This post follows a minibinder designed against a Uma2-family endonuclease from the bacterium *Terriglobus*.

Target sequence: MATTVHIPVSEYLRSSYEPDCDYVDGDLEERYLGEEWHSAVQGAISAIFYMHRKEWLLRALPEQRVQVSSTRFRVPDVCVVPSEKPFTGILTDPPVLCVEVLSPEDRFQRVVTRAQEYLHMGVPNIWIIDPKSRECWVLDASGGALPMVDEAFTIPGTPVGLTIADIFEEIDSAPKA

Starting binder: MSEEEEREERIEFIIRIIMMFMSIIRRLREALRSPDDEDDKEEIEALIAQLERNIRRLIRKLEELQ

Computed backbone of the complex, before any changes:
Amino acid sequence: MATTVHIPVSEYLRSSYEPDCDYVDGDLEERYLGEEWHSAVQGAISAIFYMHRKEWLLRALPEQRVQVSSTRFRVPDVCVVPSEKPFTGILTDPPVLCVEVLSPEDRFQRVVTRAQEYLHMGVPNIWIIDPKSRECWVLDASGGALPMVDEAFTIPGTPVGLTIADIFEEIDSAPKA
Amino acid sequence: MSEEEEREERIEFIIRIIMMFMSIIRRLREALRSPDDEDDKEEIEALIAQLERNIRRLIRKLEELQ
Repeated sequence: MATTVHIPVSEYLRSSYEPDCDYVDGDLEERYLGEEWHSAVQGAISAIFYMHRKEWLLRALPEQRVQVSSTRFRVPDVCVVPSEKPFTGILTDPPVLCVEVLSPEDRFQRVVTRAQEYLHMGVPNIWIIDPKSRECWVLDASGGALPMVDEAFTIPGTPVGLTIADIFEEIDSAPKA
Repeated sequence: MSEEEEREERIEFIIRIIMMFMSIIRRLREALRSPDDEDDKEEIEALIAQLERNIRRLIRKLEELQ
């Protein structure tokens, strides 16, 4: 008799992984972290939110697991919450913002599907960034990915304004040989 | 572009990312000298730790490419 390898939610919640994994209906899904380009954008966005935390009143949370449904947990590349809301566990309330940074193995539609899960659980701001082409999208209320052209990312009701150039400032300022 | 040229470009880019993270960590360490409170200090330390983990992963990638 074949034995299933499904993991109950309770086991996932008390386990830790390196790197942290998504959990989808009993199965662990490894995240492709996208090595250099993915790391650059993830780190830059997190640092930018920290440096503006007093003005923007928002905090980026590192390696934050988010429960998107009763049986699904995702680890957004960047997750942002209000500054006054400390969190030390798995986040069950919707973040203010989730950011997904594309990696070479990502198919765009699969990233959009993951972003739609954030929308469904109530996340009001969802950004998708391709670090290689520097193309960006925001998810609209219908779950469509709307391309951004020469605009800053914003979070309505906050002073947030963040361009792709702000994200890549340190990389772009480095001299080329 | 040849495979050798692509590998060299990746190596150069990874070094730039590491330099970027080291620059950000330096700024965060400066912020640690005057944190607003213990929660701010813990937040700064957590971000530094995340960036240091990212640097270690990037160093391992450099070793694979060489």

The structures and the changes in binding described here are all computed by a model; none has been measured in an experiment.

Q: The starting design is the first incumbent. How do Arg10→His and Leu47→Tyr, made together, affect it?

A: The edited design probably underperforms the incumbent, which stays. In the incumbent, Arg10 on the binder's helix 1 forms a salt bridge with the target's Glu36, while Leu47 on helix 2 packs against the target's Ser46 and Tyr50. The model settles on no reliable pose for the edited design, so its new contacts can't be read. Histidine is shorter than arginine and often uncharged, which may weaken the pairing with Glu36, but the two edits can't be separated.

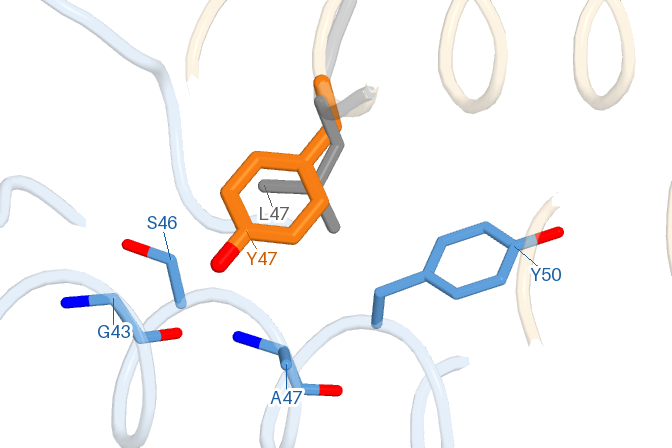
Leu47→Tyr laid onto the earlier design's pose, with the old side chain in gray, the new one in orange and the target's Gly43, Ser46, Ala47 and Tyr50 in blue. Dashes in these pictures mark polar contacts in a single prediction; the description keeps to bonds found in a majority of the models.

Q: Is the pair Arg10→Tyr and Phe13→Val an upgrade?

A: No, a predicted downgrade, and neither edit is kept. Both residues sit on helix 1. Arg10 pairs with the target's Glu36, and Phe13 lies against the target's Glu36, Trp37 and Ile171. Tyrosine has no positive charge to offer Glu36, and valine has much less surface than phenylalanine. Either loss could plausibly hurt, though the edited pose is too uncertain to show which matters.

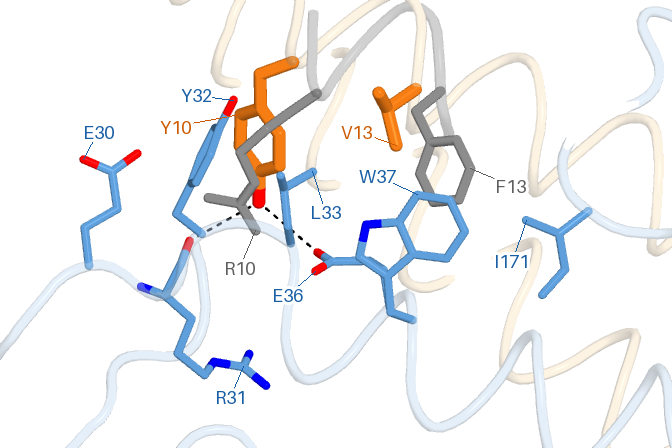
Phe13→Val and Arg10→Tyr, shown near the target's Glu36, Trp37 and Ile171.

Q: Do Arg10→Thr, Arg16→Asp and Arg53→His together make this binder a better binder?

A: No, a worse one, by prediction, so the starting design remains the incumbent. It uses Arg10 to pair with the target's Glu36, Arg16 to pack along the target's Lys176, and Arg53, on helix 2, to pair with the target's Glu63. The edits remove or weaken positive charge at all three places, two of them facing target acids. That is a reasonable suspect, but the new side chains have no dependable pose and the edits aren't tested separately.

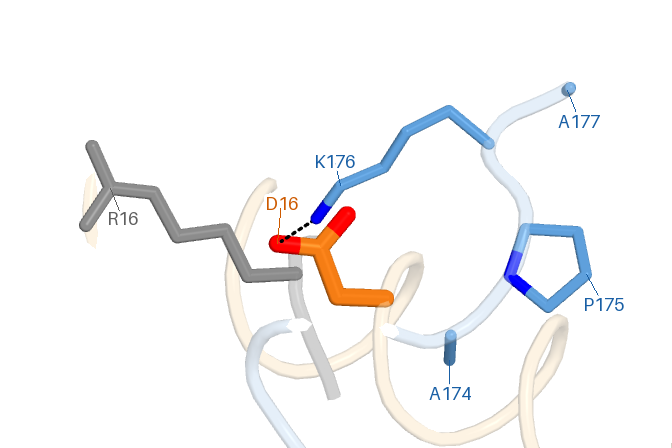
Arg16→Asp, beside the target's Ala174, Pro175, Lys176 and Ala177.

Q: How do Glu12→Ala, Phe21→Tyr and Asp36→His affect the binder compared with the incumbent?

A: This design probably underperforms it, and the edits are dropped. Glu12 has no lasting contact with the target. Phe21, on helix 1, packs against the target's Ser39 and Gly43, and Asp36, in the loop between the helices, forms a salt bridge with the target's Lys54. Histidine can't supply the negative charge that Lys54 pairs with, which may contribute. With no trustworthy pose for the variant, the share of each edit stays open.

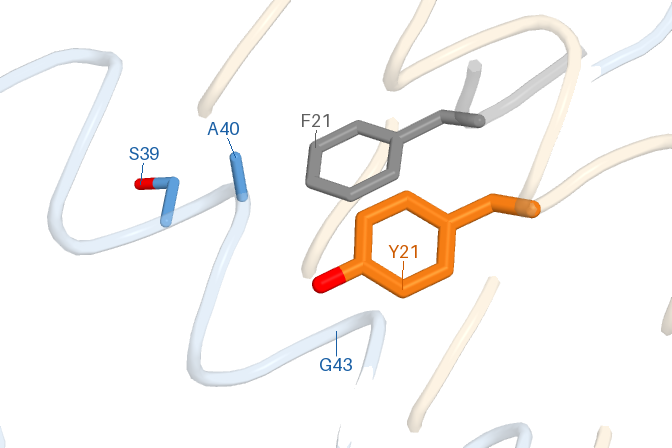
Phe21→Tyr, next to the target's Ser39, Ala40 and Gly43.

Q: Is the combination of Arg16→Tyr, Asp36→His and Gln50→Phe an upgrade?

A: No, the prediction is a downgrade, and the incumbent holds. Before the edits, Arg16 packs on the target's Lys176, Asp36 pairs with the target's Lys54, and Gln50, on helix 2, rests on the target's Pro62. Losing the acid opposite Lys54 is again a possible cause. The replacements' contacts aren't resolved, so the two new aromatic rings can't be judged individually.

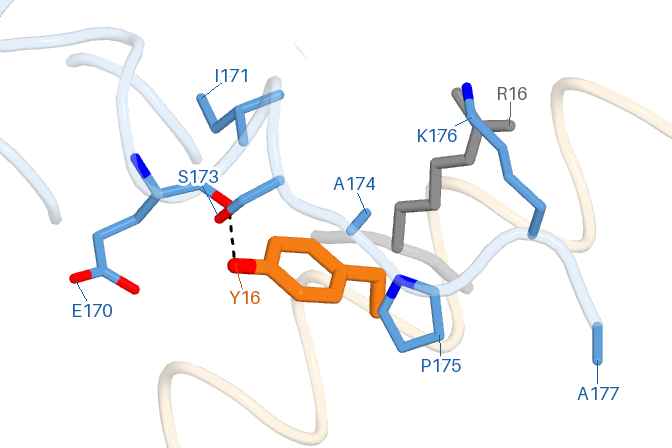
Arg16→Tyr, near the target's Glu170, Ile171, Pro175 and Lys176.

Q: Do Ser23→Ala, Arg27→Glu and Arg53→Gln make this binder a better binder?

A: No, it's predicted to be no different, and the incumbent is unchanged. Ser23 has no steady contact before or after. Arg27 only grazes the target's Met51 and Glu170, and Glu27 loses even that. The notable change is at position 53, where the salt bridge with the target's Glu63 gives way to a glancing touch on Glu18 and Glu63. That bridge may therefore add little here, unless another edit in the set offsets its loss.

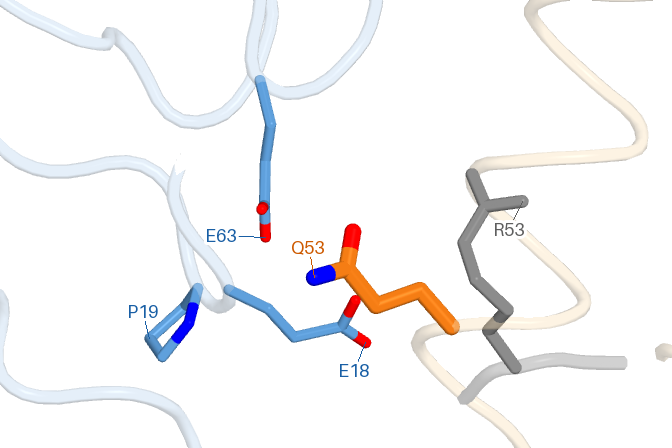
Arg53→Gln, facing the target's Glu18, Pro19 and Glu63.

Q: How does Ser23→Asn, on its own, affect the binder?

A: It probably matches the incumbent, and it isn't carried forward. Position 23 is on helix 1 but makes no steady contact with the target as either serine or asparagine, which fits a neutral result. Elsewhere, the binder's Arg16 picks up a hydrogen bond to the backbone of the target's Ile171, with no clear predicted benefit.

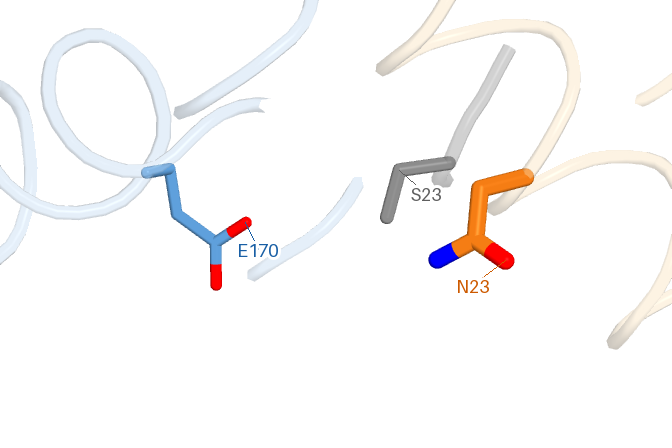
Ser23→Asn, with the target's Glu170 nearby.

Q: Is Met20→Trp with Arg27→Met an upgrade?

A: Yes, a large predicted upgrade, and both edits go into a new incumbent. Met20, on helix 1, packs on the target's Glu170 and Ile171; Trp20 keeps those contacts and adds Ala44 and Ala174. The broader aromatic surface probably helps. Met27 makes no steady contact in this model. Arg16 gains a hydrogen bond to the backbone of Ile171, and the salt bridges to the target's Arg53 and Arg59 are redistributed between the binder's Asp39 and Asp40. Since the edits arrive together, tryptophan can't take all the credit.

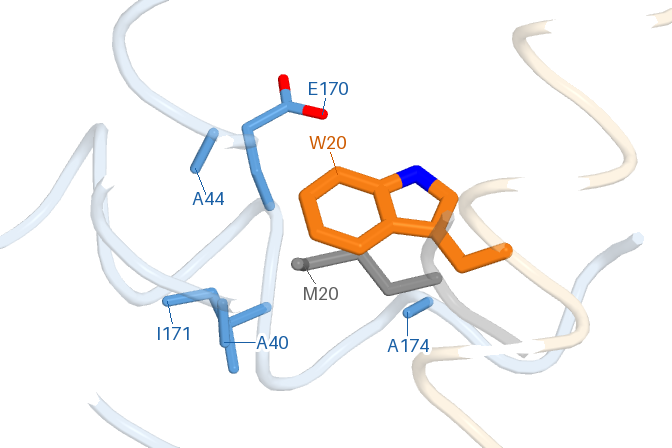
Met20→Trp, among the target's Ala40, Ala44, Glu170, Ile171 and Ala174.

Q: Do Arg16→Lys, Gln50→Asn and Asn54→Gln make the new incumbent a better binder?

A: Yes, the prediction says they do, and all three are carried forward. Lys16 keeps the hydrogen bond to the backbone of the target's Ile171 and packs on Ala174 and Lys176 instead of Pro175. On helix 2, Asn50 bonds to the target's Gln42 as well as Glu63 while still packing on Pro62. Gln54 exchanges a bond to Gln42 for bonds to Ser39 and Glu63. These polar side chains seem well matched to a polar patch, but the gain belongs to the set.

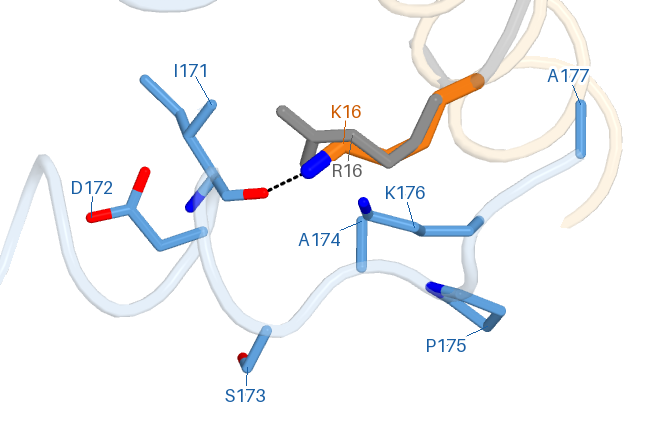
Arg16→Lys, close to the target's Ile171, Ala174, Pro175 and Lys176.

Q: How do Phe13→Tyr and Asn50→Arg affect the binder compared with the incumbent?

A: The edited design probably underperforms by a wide margin, so both edits are discarded. Phe13 packs on the target's Glu36, Trp37, Ala40 and Ile171, while Asn50 hydrogen-bonds to Gln42 and Glu63. An arginine near acidic Glu63 looks reasonable on charge alone, so the known contacts don't explain the size of the drop. The variant's own pose is too unsure to help.

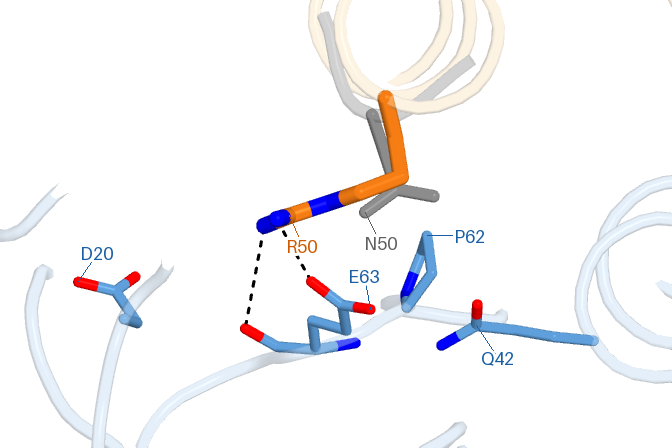
Asn50→Arg, near the target's Asp20, Gln42, Pro62 and Glu63.

Q: Is Arg10→Asn with Asn50→Phe an upgrade?

A: No, a predicted downgrade, and the incumbent keeps its place. Asn10 retains a hydrogen bond to the target's Glu36 but loses the salt bridges that Arg10 makes with Glu35 and Glu36. Phe50 packs on Gln42, Pro62 and Glu63 but gives up its predecessor's hydrogen bonds to Gln42 and Glu63. Swapping charged and polar pairings for weaker or purely packing contacts probably costs binding, though the blame can't be divided.

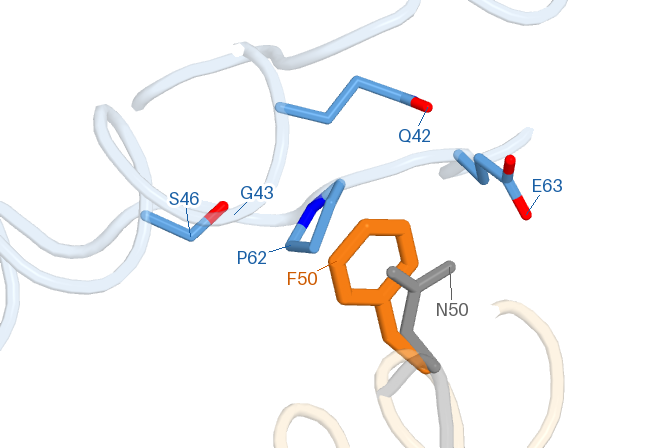
Asn50→Phe, against the target's Gln42, Pro62 and Glu63.

Q: Do Lys16→Asp and Asp36→Trp make this binder a better binder?

A: No, a much worse one is predicted, and neither edit survives. Lys16 hydrogen-bonds to the backbone of the target's Ile171 and packs on Ala174 and Lys176; Asp36 holds a salt bridge with the target's Lys54. Aspartate is much shorter than lysine, and tryptophan carries no charge for Lys54, so both contacts are probably weakened. No reliable pose shows what replaces them.

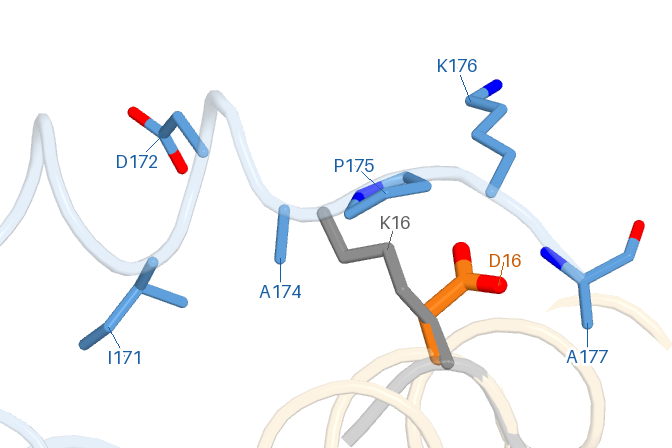
Lys16→Asp laid onto the earlier design's pose, beside the target's Ile171, Ala174 and Lys176.

Q: How does Leu51→Tyr, a single edit, affect the binder?

A: It probably outperforms the incumbent and becomes the new one. Leu51, on helix 2, has no steady contact with the target. Tyr51 packs on the target's Gly43 and hydrogen-bonds to the backbone of Gly43 and Ala47. Tyrosine's reach and polar hydroxyl likely turn an idle position into a useful one, and here no other edit shares the credit.

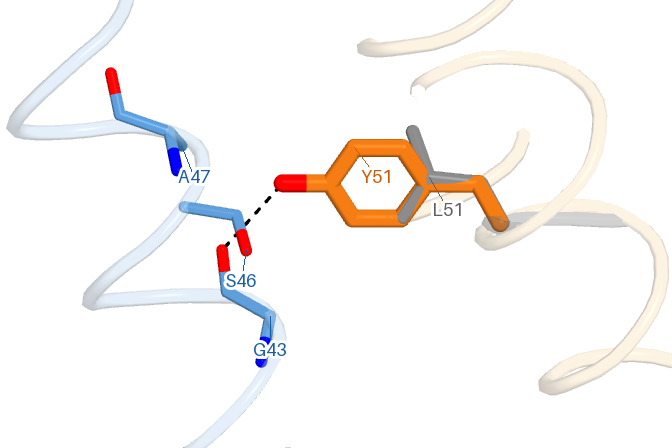
Leu51→Tyr, alongside the target's Gly43, Ser46 and Ala47.

Q: Is Leu47→Ile an upgrade?

A: No, a downgrade, according to the prediction, and Leu47 stays. Leucine packs on the target's Tyr50 and Pro62 from helix 2, whereas isoleucine only brushes Tyr50. The two side chains are equally greasy and nearly the same size, so the difference probably lies in shape.

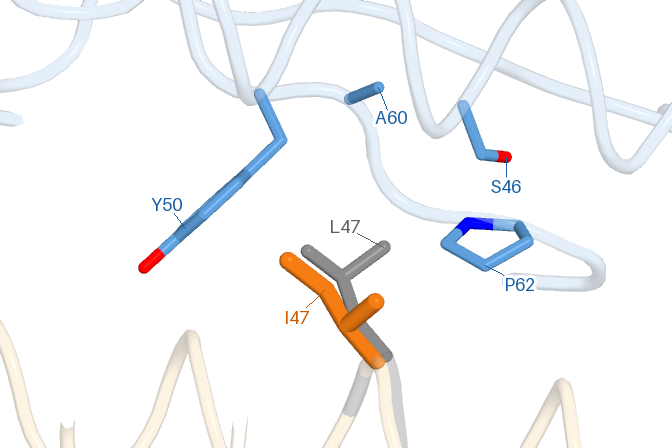
Leu47→Ile, near the target's Ser46, Tyr50, Ala60 and Pro62.

Q: Do Glu42→Asn and Arg56→Lys make this binder a better binder?

A: No, it's expected to be no different, and the incumbent stands. Both positions are on helix 2. Asn42 packs on the target's Phe87, which Glu42 scarcely reaches, while Lys56 loses Arg56's faint touch on Glu18. Both sites look peripheral, which may be why the changes leave predicted binding level.

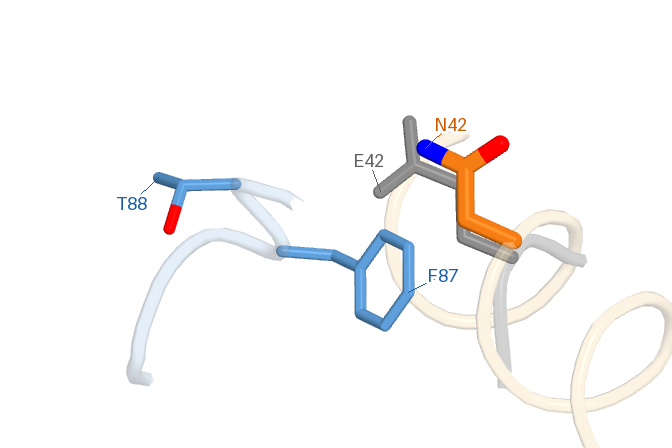
Glu42→Asn, facing the target's Phe87 and Thr88.

Q: How do Phe21→Tyr, Asp39→Tyr and Glu43→Asp affect the binder compared with the incumbent?

A: This design probably underperforms, and its edits are left behind. Tyr21 still packs on the target's Gly43 and gains hydrogen bonds to Ser39 and to the backbone of Ser39 and Ala40. Asp43 keeps Glu43's salt bridge with Arg59, and Tyr39 makes only a slight contact with Ser83. Elsewhere, Asn50 loses its bond to Gln42 and Leu58 its packing on Ser39. Those losses may outweigh the gains, but no single edit can be blamed.

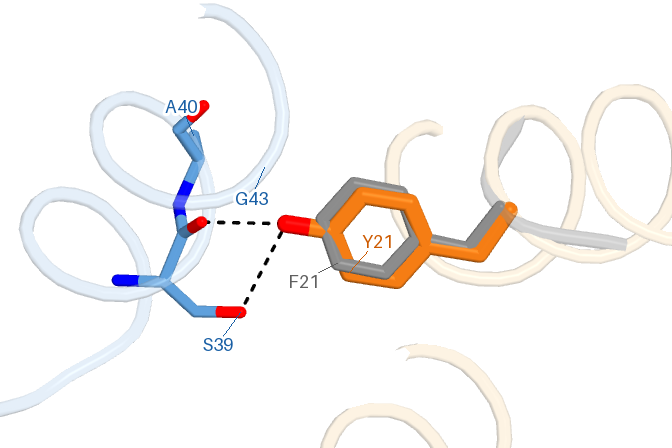
Phe21→Tyr, by the target's Ser39, Ala40 and Gly43.

Q: Is Ile17→Val an upgrade?

A: No, more of a sidegrade, by prediction, so Ile17 remains. Both residues pack on the target's Ala40 from helix 1. Valine is slightly smaller but equally nonpolar, and a small partner like alanine probably doesn't demand the difference.

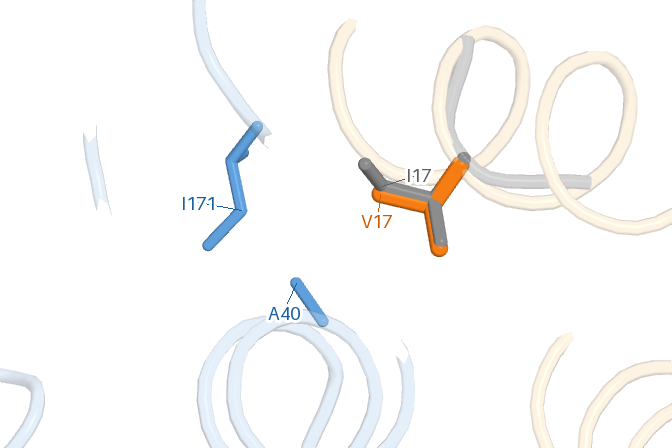
Ile17→Val, next to the target's Ala40 and Ile171.

The best design overall is the incumbent with Leu51→Tyr, which also carries Met20→Trp, Arg27→Met, Arg16→Lys, Gln50→Asn and Asn54→Gln. It is predicted to be far better than the start.

Final binder: MSEEEEREERIEFIIKIIMWFMSIIRMLREALRSPDDEDDKEEIEALIANYERQIRRLIRKLEELQ

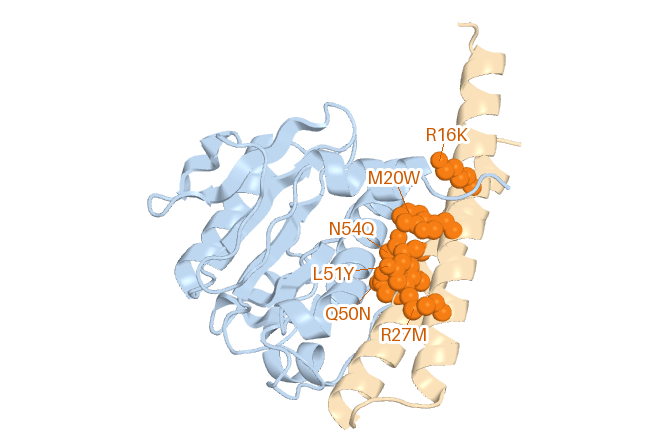
The whole final complex, with the target in pale blue, the binder in pale orange and the side chains that differ from the start as orange spheres.

What does this target want from a binder? On helix 1, the predictions favor a nonpolar face: Phe13, Ile14, Ile17, Trp20 and Phe21 against the target's Trp37, Ala40, Ala44 and Ile171 and their neighbors. A broad aromatic looks valuable at 20, although it was tested alongside Arg27→Met, and position 17 accepts valine as well as isoleucine. At 16, a long, positively charged side chain is the safer choice; the sets containing aspartate or tyrosine there all fared worse.

Charge should complement the target. Arg10 suits Glu35 and Glu36, while Asp36, Asp40 and Glu43 suit Lys54, Arg53 and Arg59. Every set that replaced Arg10 or Asp36 lost ground, though never in isolation. Arg53 seems less critical, since a set containing glutamine there held level.

On helix 2, the clearest single-edit lessons are to keep leucine at 47 and place tyrosine at 51. Asparagine at 50 and glutamine at 54 suit the polar patch around Gln42 and Glu63, while phenylalanine or arginine at 50 appeared only in losing sets. Positions 23, 42 and 56 offer little leverage. Above all, the predictions advise against giving up an established charge pair or close nonpolar contact for a side chain that merely looks plausible nearby.